The target is DsbE, a thiol:disulfide interchange protein from Gammaproteobacteria: MQGDKTLTQADLQGKPALVNVWATWCISCRVEHPVLNKLAEKGVVIYGINYKDDNASALKWLAEFHNPYQLDIRDEDGNLGLNLGVYGAPETFFIDAKGVIRDKFVGVIDETVWREQLAAKYQALVDEAKP

The starting design is a 94-residue minibinder: KKREFRKFLKDIKKTIKMSYRIFISGLKNSKGDKEKVRDRIEHFYITAKQLFKYILREVKRSDRRLYRKFKKVIKVYKKGDLLKMYKVLFKILA

Predicted complex (target, then binder):
Amino acid sequence: MQGDKTLTQADLQGKPALVNVWATWCISCRVEHPVLNKLAEKGVVIYGINYKDDNASALKWLAEFHNPYQLDIRDEDGNLGLNLGVYGAPETFFIDAKGVIRDKFVGVIDETVWREQLAAKYQALVDEAKP
Amino acid sequence: KKREFRKFLKDIKKTIKMSYRIFISGLKNSKGDKEKVRDRIEHFYITAKQLFKYILREVKRSDRRLYRKFKKVIKVYKKGDLLKMYKVLFKILA
């Protein structure tokens, strides 16, 4: 069916990625946004889920604070988030090269969290995907 | 600067409101599923701690009277009733 054509599925296959749940009403998301920008600049593929948010506000945010997302998915009613097990923002899912969710991190990703907790998890997925 | 701090306070108020609404709605949608309820409570607790740490840091730099009010409320409710804490903080921001 059209609804399960898996824009998400197709976009997630081929290489590891992060899926970041965010919203403009989430002031804590502002803290991690610069870290996400840096990761994207270094080649980390990041997809966004704009969770229960106003689209106009989301566009303003990305214009003002830079867009780290390869693709940002609008989830205005929160139905996509519910199906993925999203409980709110910020949350970040770790996706392997086959599109499988391997881990979920709840909370803000600042520089310390990335360096000390998450970088190794991401690198493991990258290593796993090497031919 | 003063305009940016007022906007920051509006953003805090909105975050508190939305987080509260999402949590309450999520509990209703869990329909008594104990695992889902526990997971939503854990998410709410983790994100609340980070939010308040961020709020305290930023408010301290701009408004020490408000900082003391927030600190007092958080100290009273830290491991107790997070929903009541959110309501009191929202009222302070009104």

The site on DsbE includes Trp25, a helix bearing Ile27, Ser28 and Val31, the stretch from Tyr87 to Glu91, and another from Val106 to Val108. The binder's first helix lies against Trp25 and Ile27, while its second runs from Tyr87 past Val106 to Val31. All structures and effects described here are computed predictions, untested by experiment.

## Candidate 1: Ile12Ala

Binder Ile12, on the first helix, only grazes target Ile27. The swap to alanine is computed to be favorable and is kept. Ala12 remains marginal, but binder Ile55 now reaches target Ile27, while binder His43 loses target Gly88 and Glu91. Removing bulk may let the helices settle differently around Ile27.

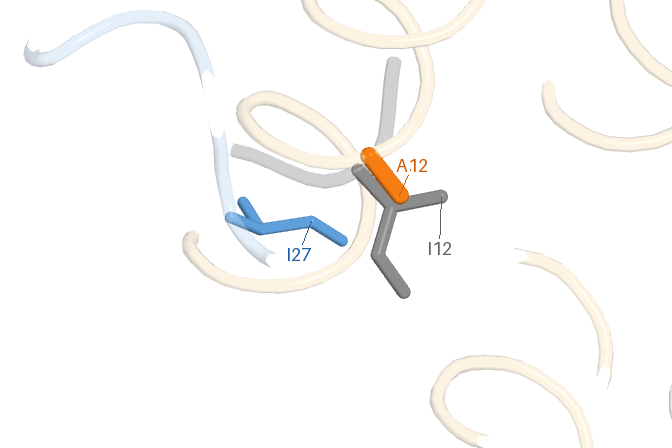
Ile12Ala beside target Ile27, with the old side chain in gray, the new in orange and the target in blue. Dashes in these pictures mark polar contacts in a single prediction; the description keeps to bonds found in a majority of the models.

## Candidate 2: Thr47Ile

Binder Thr47, on the second helix, lies at the fringe of target Ala89, Pro90, Val106 and Gly107. The swap is computed to be neutral and is not kept. Ile47 rests against target Val106, apparently to little benefit.

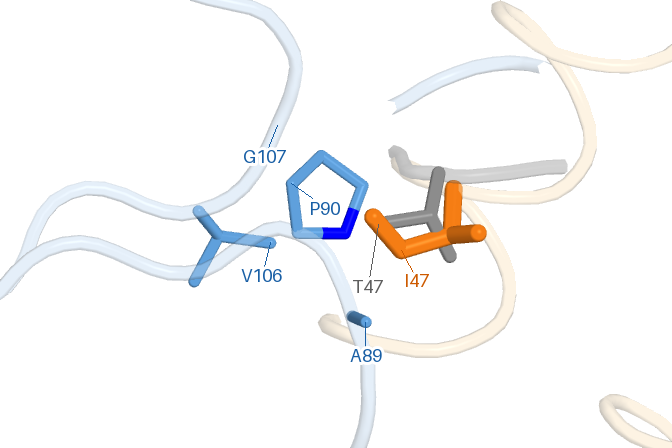
Thr47Ile with target Ala89, Pro90, Val106 and Gly107.

## Candidate 3: Asp39Glu/Leu51Asn

Binder Asp39 lies against target Tyr87, and binder Leu51 against target Ile27. The calculation favors the pair, and both carry forward. Glu39 hydrogen-bonds to target Tyr87 and Asn51 to target Ser28, while binder His43 regains its hydrogen bond to target Glu91. The longer acid and the new amide plausibly suit the target's hydroxyl-bearing residues, though neither swap is tested alone.

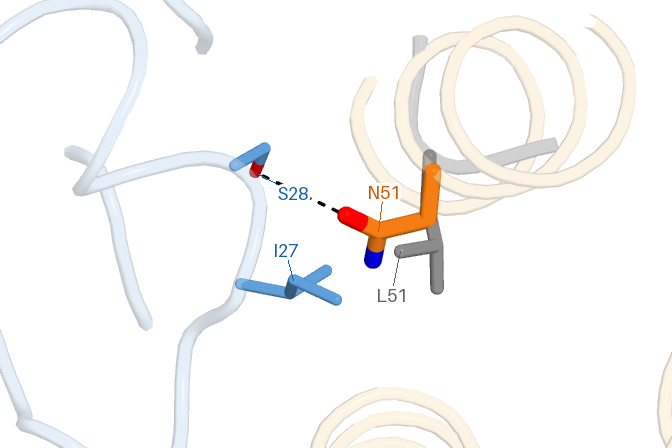
Leu51Asn with target Ile27 and Ser28.

## Candidate 4: Ile24Lys

Binder Ile24, on the first helix, has no lasting contact with DsbE. The calculation is indifferent to the swap, so isoleucine stays. Lysine also finds no partner, which probably explains the result.

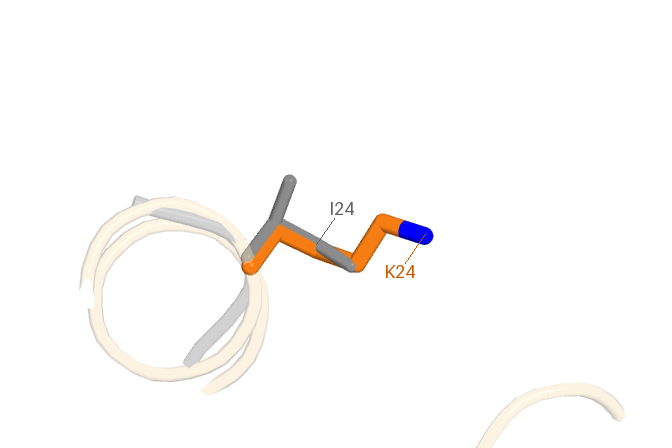
Ile24Lys, with no target residue near enough to draw.

## Candidate 5: Phe8Ile/Ala12Phe/Ile22Leu

Binder Phe8 rests on target Ile27, which Ala12 skims, and binder Ile22 meets target Trp25 and Lys52. This candidate is strongly disfavored by the calculation. Phe12 presses on Ile27 as Ile8 withdraws, Leu22 keeps the same partners, and binder Lys14 loses target Trp25. Renewed bulk at position 12 may undo the earlier gain, although the other swaps could contribute.

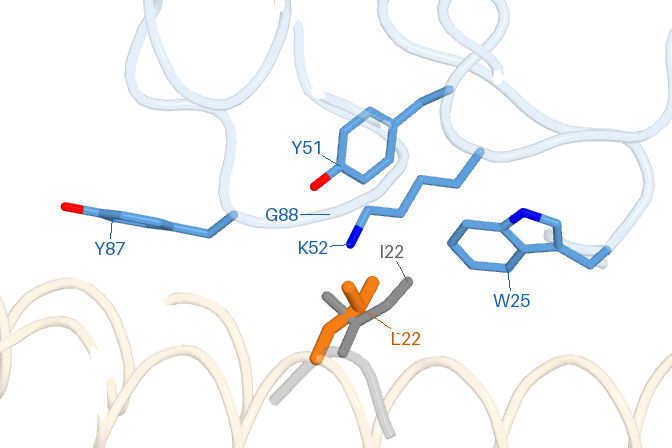
Ile22Leu with target Trp25, Tyr51, Lys52 and Tyr87.

## Candidate 6: Thr15Asn/Asp33Asn/Tyr54Leu

Binder Thr15 hydrogen-bonds to the backbone of target Trp25 and Ile27. Binder Tyr54 covers target Ile27 and Val31, and Asp33 sits in a binder loop without steady target contact. The combination is computed to be favorable and becomes the best design so far.

Asn15 keeps the backbone bond to Ile27 and lies against both Trp25 and Ile27. Leu54 retains the tyrosine's partners, binder Asn51 gains target Ile27, and Asn33 stays out of contact. A closer fit around Ile27 is plausible, but no single swap can take the credit.

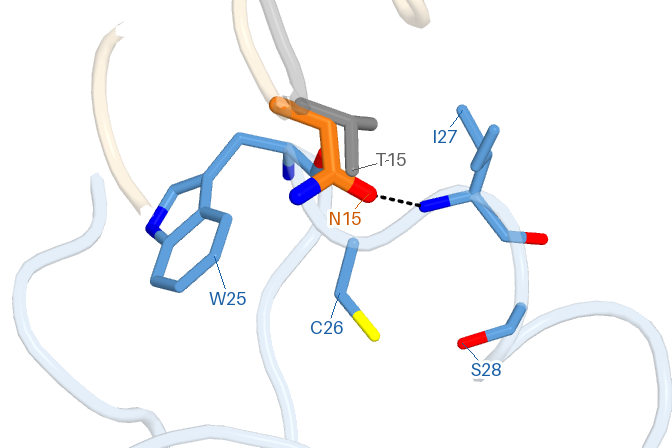
Thr15Asn with target Trp25, Cys26, Ile27 and Ser28.

## Candidate 7: His43Leu/Gln50Trp

Binder His43 nestles among target Tyr87, Gly88, Ala89 and Val106 and hydrogen-bonds to Glu91. Binder Gln50 touches target Gly107 and bonds to the Val108 backbone. The swaps are computed to be strongly unfavorable. Leu43 keeps most of its neighbors and Trp50 meets target Val31 and Val108, but both hydrogen bonds vanish. Nonpolar contact seems a poor substitute for them.

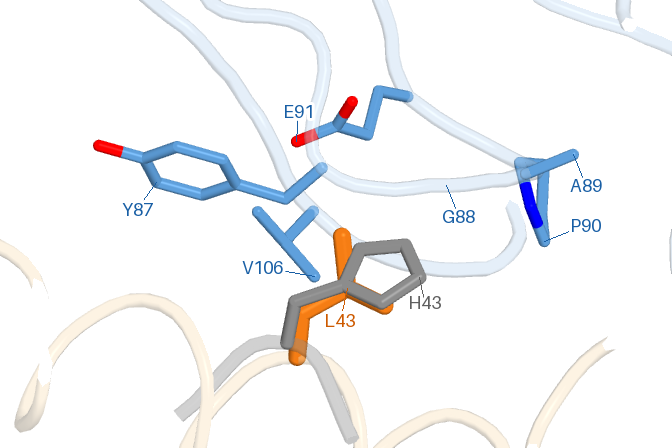
His43Leu with target Tyr87 through Glu91 and Val106.

## Candidate 8: Ala12Glu/Asn15Thr/Lys36Gln

Binder Ala12 skims target Ile27, binder Asn15 bonds to that residue's backbone, and binder Lys36 brushes target Tyr87. The calculation strongly disfavors this set. Glu12 and Gln36 make fuller contact with those partners, but Thr15 forms no backbone bond, and binder Phe8 and Lys14 lose target Ile27 and Trp25, respectively. A carboxylate against nonpolar Ile27 may disturb the first helix.

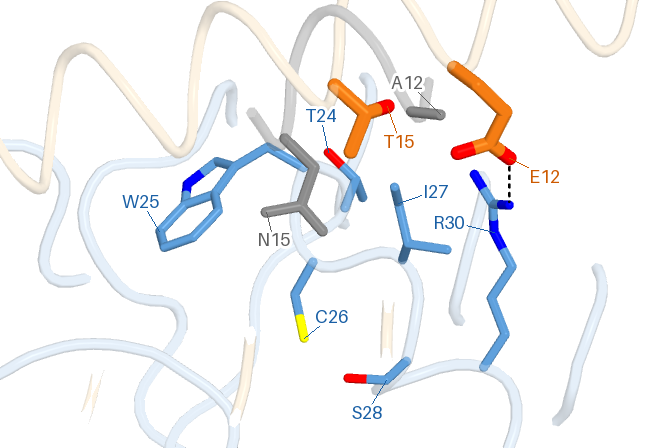
Asn15Thr and Ala12Glu with target Trp25, Ile27, Ser28 and Arg30.

## Candidate 9: Lys14Glu/Leu54Met

Binder Lys14 lies along target Trp25, and binder Leu54 against target Ile27 and Val31. The pair is computed to be unfavorable. Met54 keeps both partners and adds target Ser28, whereas Glu14 hardly reaches Trp25. Lysine's long, positively charged side chain may suit the indole ring better, though methionine could share the blame.

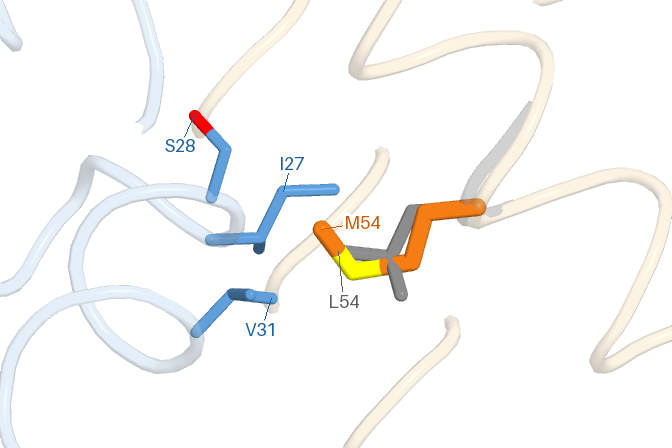
Leu54Met with target Ile27, Ser28 and Val31.

## Candidate 10: Leu54Ile

Binder Leu54, in contact with target Ile27 and Val31, now changes alone. The computed effect is negligible, and leucine stays. Ile54 holds both contacts and adds target Ser28, suggesting that this nonpolar patch accepts either branching pattern.

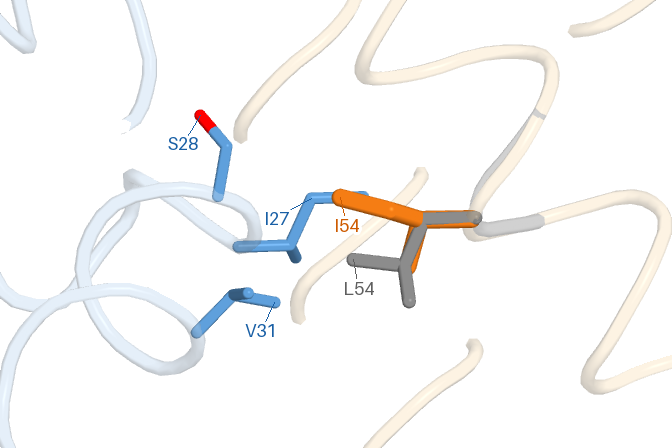
Leu54Ile with target Ile27, Ser28 and Val31.

## Candidate 11: Ala12Leu/Leu54Asn

Binder Ala12 borders target Ile27, while binder Leu54 spans target Ile27 and Val31. These swaps are strongly disfavored by the calculation. Leu12 gains no real contact, and Asn54 trades its nonpolar packing for a hydrogen bond to target Ser28. The backbone bond from binder Asn15 also shifts from target Ile27 to Trp25. Uncovering the nonpolar patch and crowding position 12 are both plausible costs.

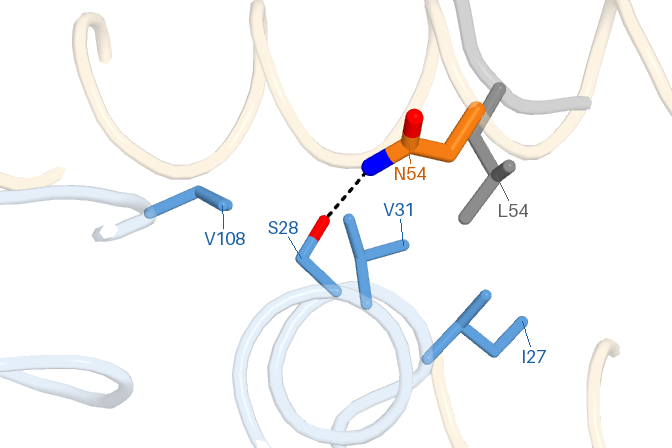
Leu54Asn with target Ile27, Ser28, Val31 and Val108.

## Candidate 12: Asp11Pro/Glu39Trp/Arg40Phe

Binder Asp11 lightly touches target Trp25 and Ile27. Binder Glu39 and Arg40 both lean on target Tyr87, with Glu39 hydrogen-bonded to it. The result is computed to be highly unfavorable. Phe40 stays on Tyr87, but Trp39 leaves the interface and binder Asn15 again switches its backbone bond to target Trp25. Proline may distort the first helix, compounding the lost bond to Tyr87.

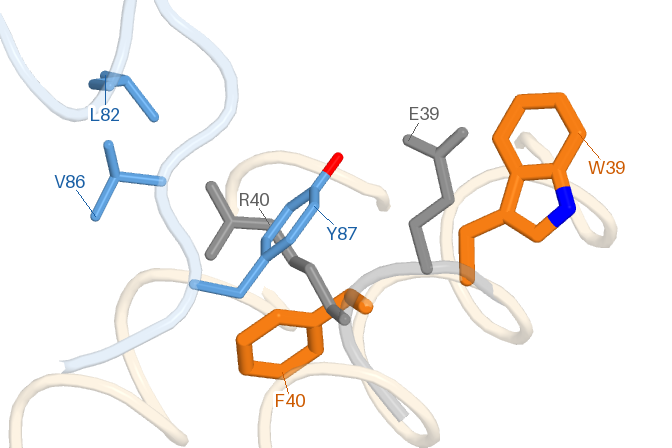
Arg40Phe and Glu39Trp with target Leu82, Val86 and Tyr87.

## Candidate 13: Ala12Ser/Arg40Leu/His43Phe

Binder Ala12 grazes target Ile27, binder Arg40 meets target Tyr87, and binder His43 bonds to target Glu91. The calculation disfavors the trio by a wide margin. Each new side chain keeps its predecessor's neighbors, but Phe43 cannot hydrogen-bond to Glu91. A ring alone may be insufficient here, although the accompanying swaps cloud that inference.

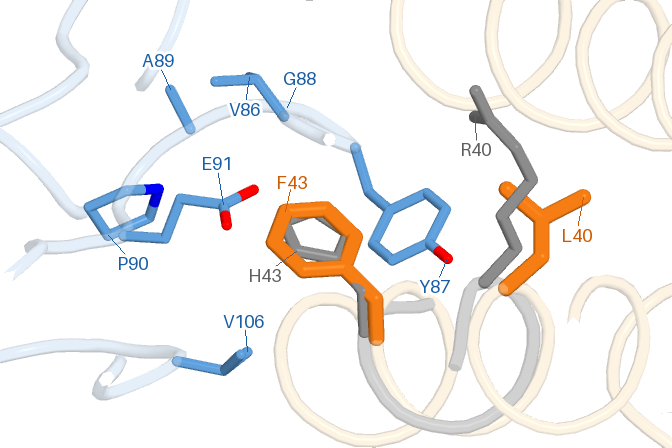
His43Phe and Arg40Leu with target Val86 through Glu91 and Val106.

## Candidate 14: Arg40Ile/Ile46Tyr/Ile55Ala

Binder Arg40, Ile46 and Ile55 rest on target Tyr87, Val106 and Ile27, respectively. Together the swaps are computed to be strongly unfavorable. Ile40 keeps Tyr87 and Tyr46 extends to target Gly107, while Ala55 loses contact altogether. Reduced cover over Ile27 is one likely cost, and tyrosine's bulk or arginine's removal may add to it.

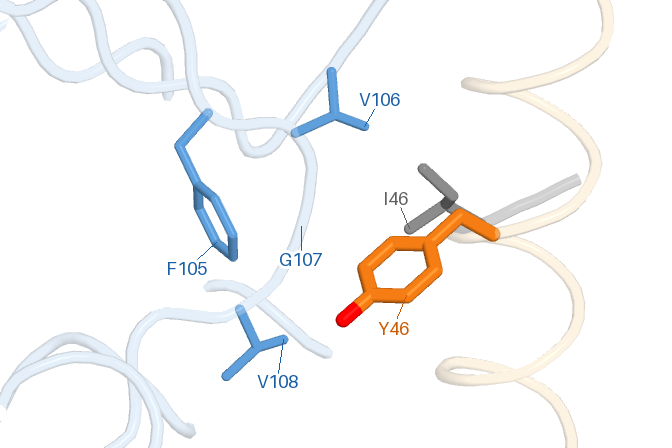
Ile46Tyr with target Phe105 through Val108.

## Candidate 15: His43Ile

Binder His43, set against the target's Tyr87 loop and bonded to Glu91, is the only residue changed. The swap is strongly disfavored by the calculation. Ile43 loses that bond along with target Gly88 and Ala89, and binder Glu39 exchanges its hydrogen bond to target Tyr87 for a salt bridge to target Lys104.

Histidine's combination of flatness and polarity probably matters, since isoleucine, leucine and phenylalanine each lack at least one of these. The Glu91 bond may not be the whole explanation, as Candidate 1 is favored despite losing it.

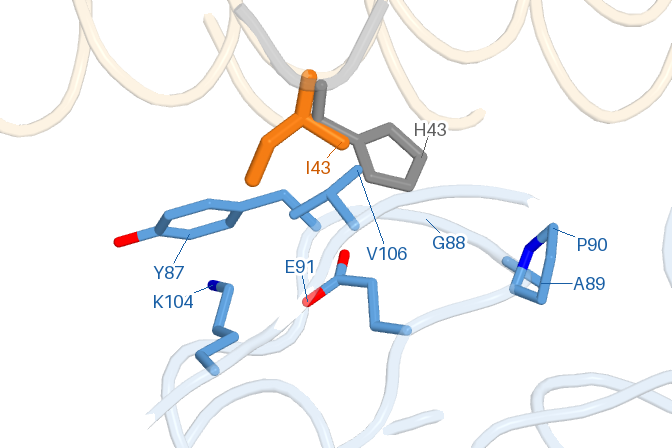
His43Ile with target Tyr87 through Glu91, Lys104 and Val106.

## Candidate 16: Arg40Gln/Ile46Asn

Binder Arg40 sits against target Tyr87, and binder Ile46 against target Val106. The pair is computed to be highly unfavorable. Gln40 keeps Tyr87 and adds a hydrogen bond to its backbone, but Asn46 scarcely reaches Val106. The new bond apparently cannot offset the loss of nonpolar packing, of arginine, or of both.

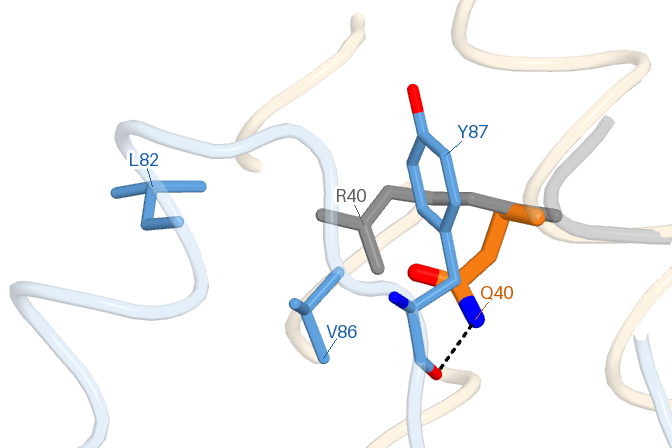
Arg40Gln with target Leu82, Val86 and Tyr87.

## The resulting design

The best design overall is Candidate 6, which carries Ile12Ala/Thr15Asn/Asp33Asn/Asp39Glu/Leu51Asn/Tyr54Leu. The calculation strongly favors it over the start, and its interface is predicted with confidence.

Its sequence is: KKREFRKFLKDAKKNIKMSYRIFISGLKNSKGNKEKVRERIEHFYITAKQNFKLILREVKRSDRRLYRKFKKVIKVYKKGDLLKMYKVLFKILA

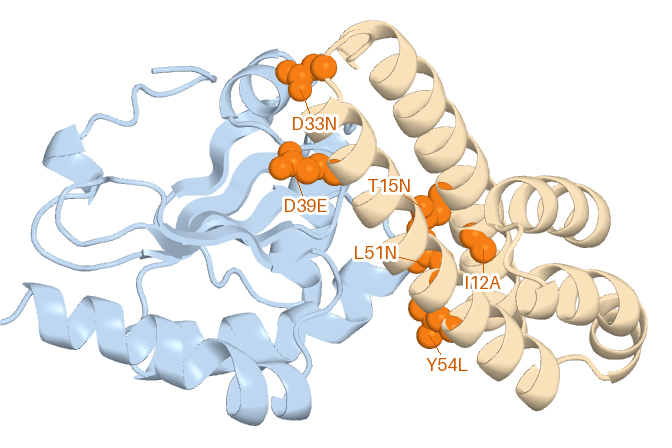
The whole final complex, with the target in pale blue, the binder in pale orange and the side chains that differ from the start as orange spheres.

The predictions favor a binder that surrounds target Ile27 with nonpolar side chains, here Phe8, Leu54 and Ile55, while keeping a small alanine at position 12. Leucine and isoleucine serve about equally at 54, where they also cover target Val31. Binder Lys14, Met18 and Ile22 line target Trp25, and binder Ile46 covers target Val106.

Among polar residues, the clearest preference is for binder His43, facing the target's Tyr87 loop and Glu91. The favored design also uses amides at binder positions 15 and 50 to bond to the backbone of target Ile27 and Val108, Asn51 to reach target Ser28, and Glu39 with Arg40 to hold target Tyr87. The evidence for these comes only from combined swaps.

The predictions argue against a nonpolar replacement for His43. Less certainly, they argue against bulk or charge at binder position 12, an acid at 14, proline within the first helix, replacing Arg40, and short or polar side chains in place of the aliphatic ones at 46, 54 and 55.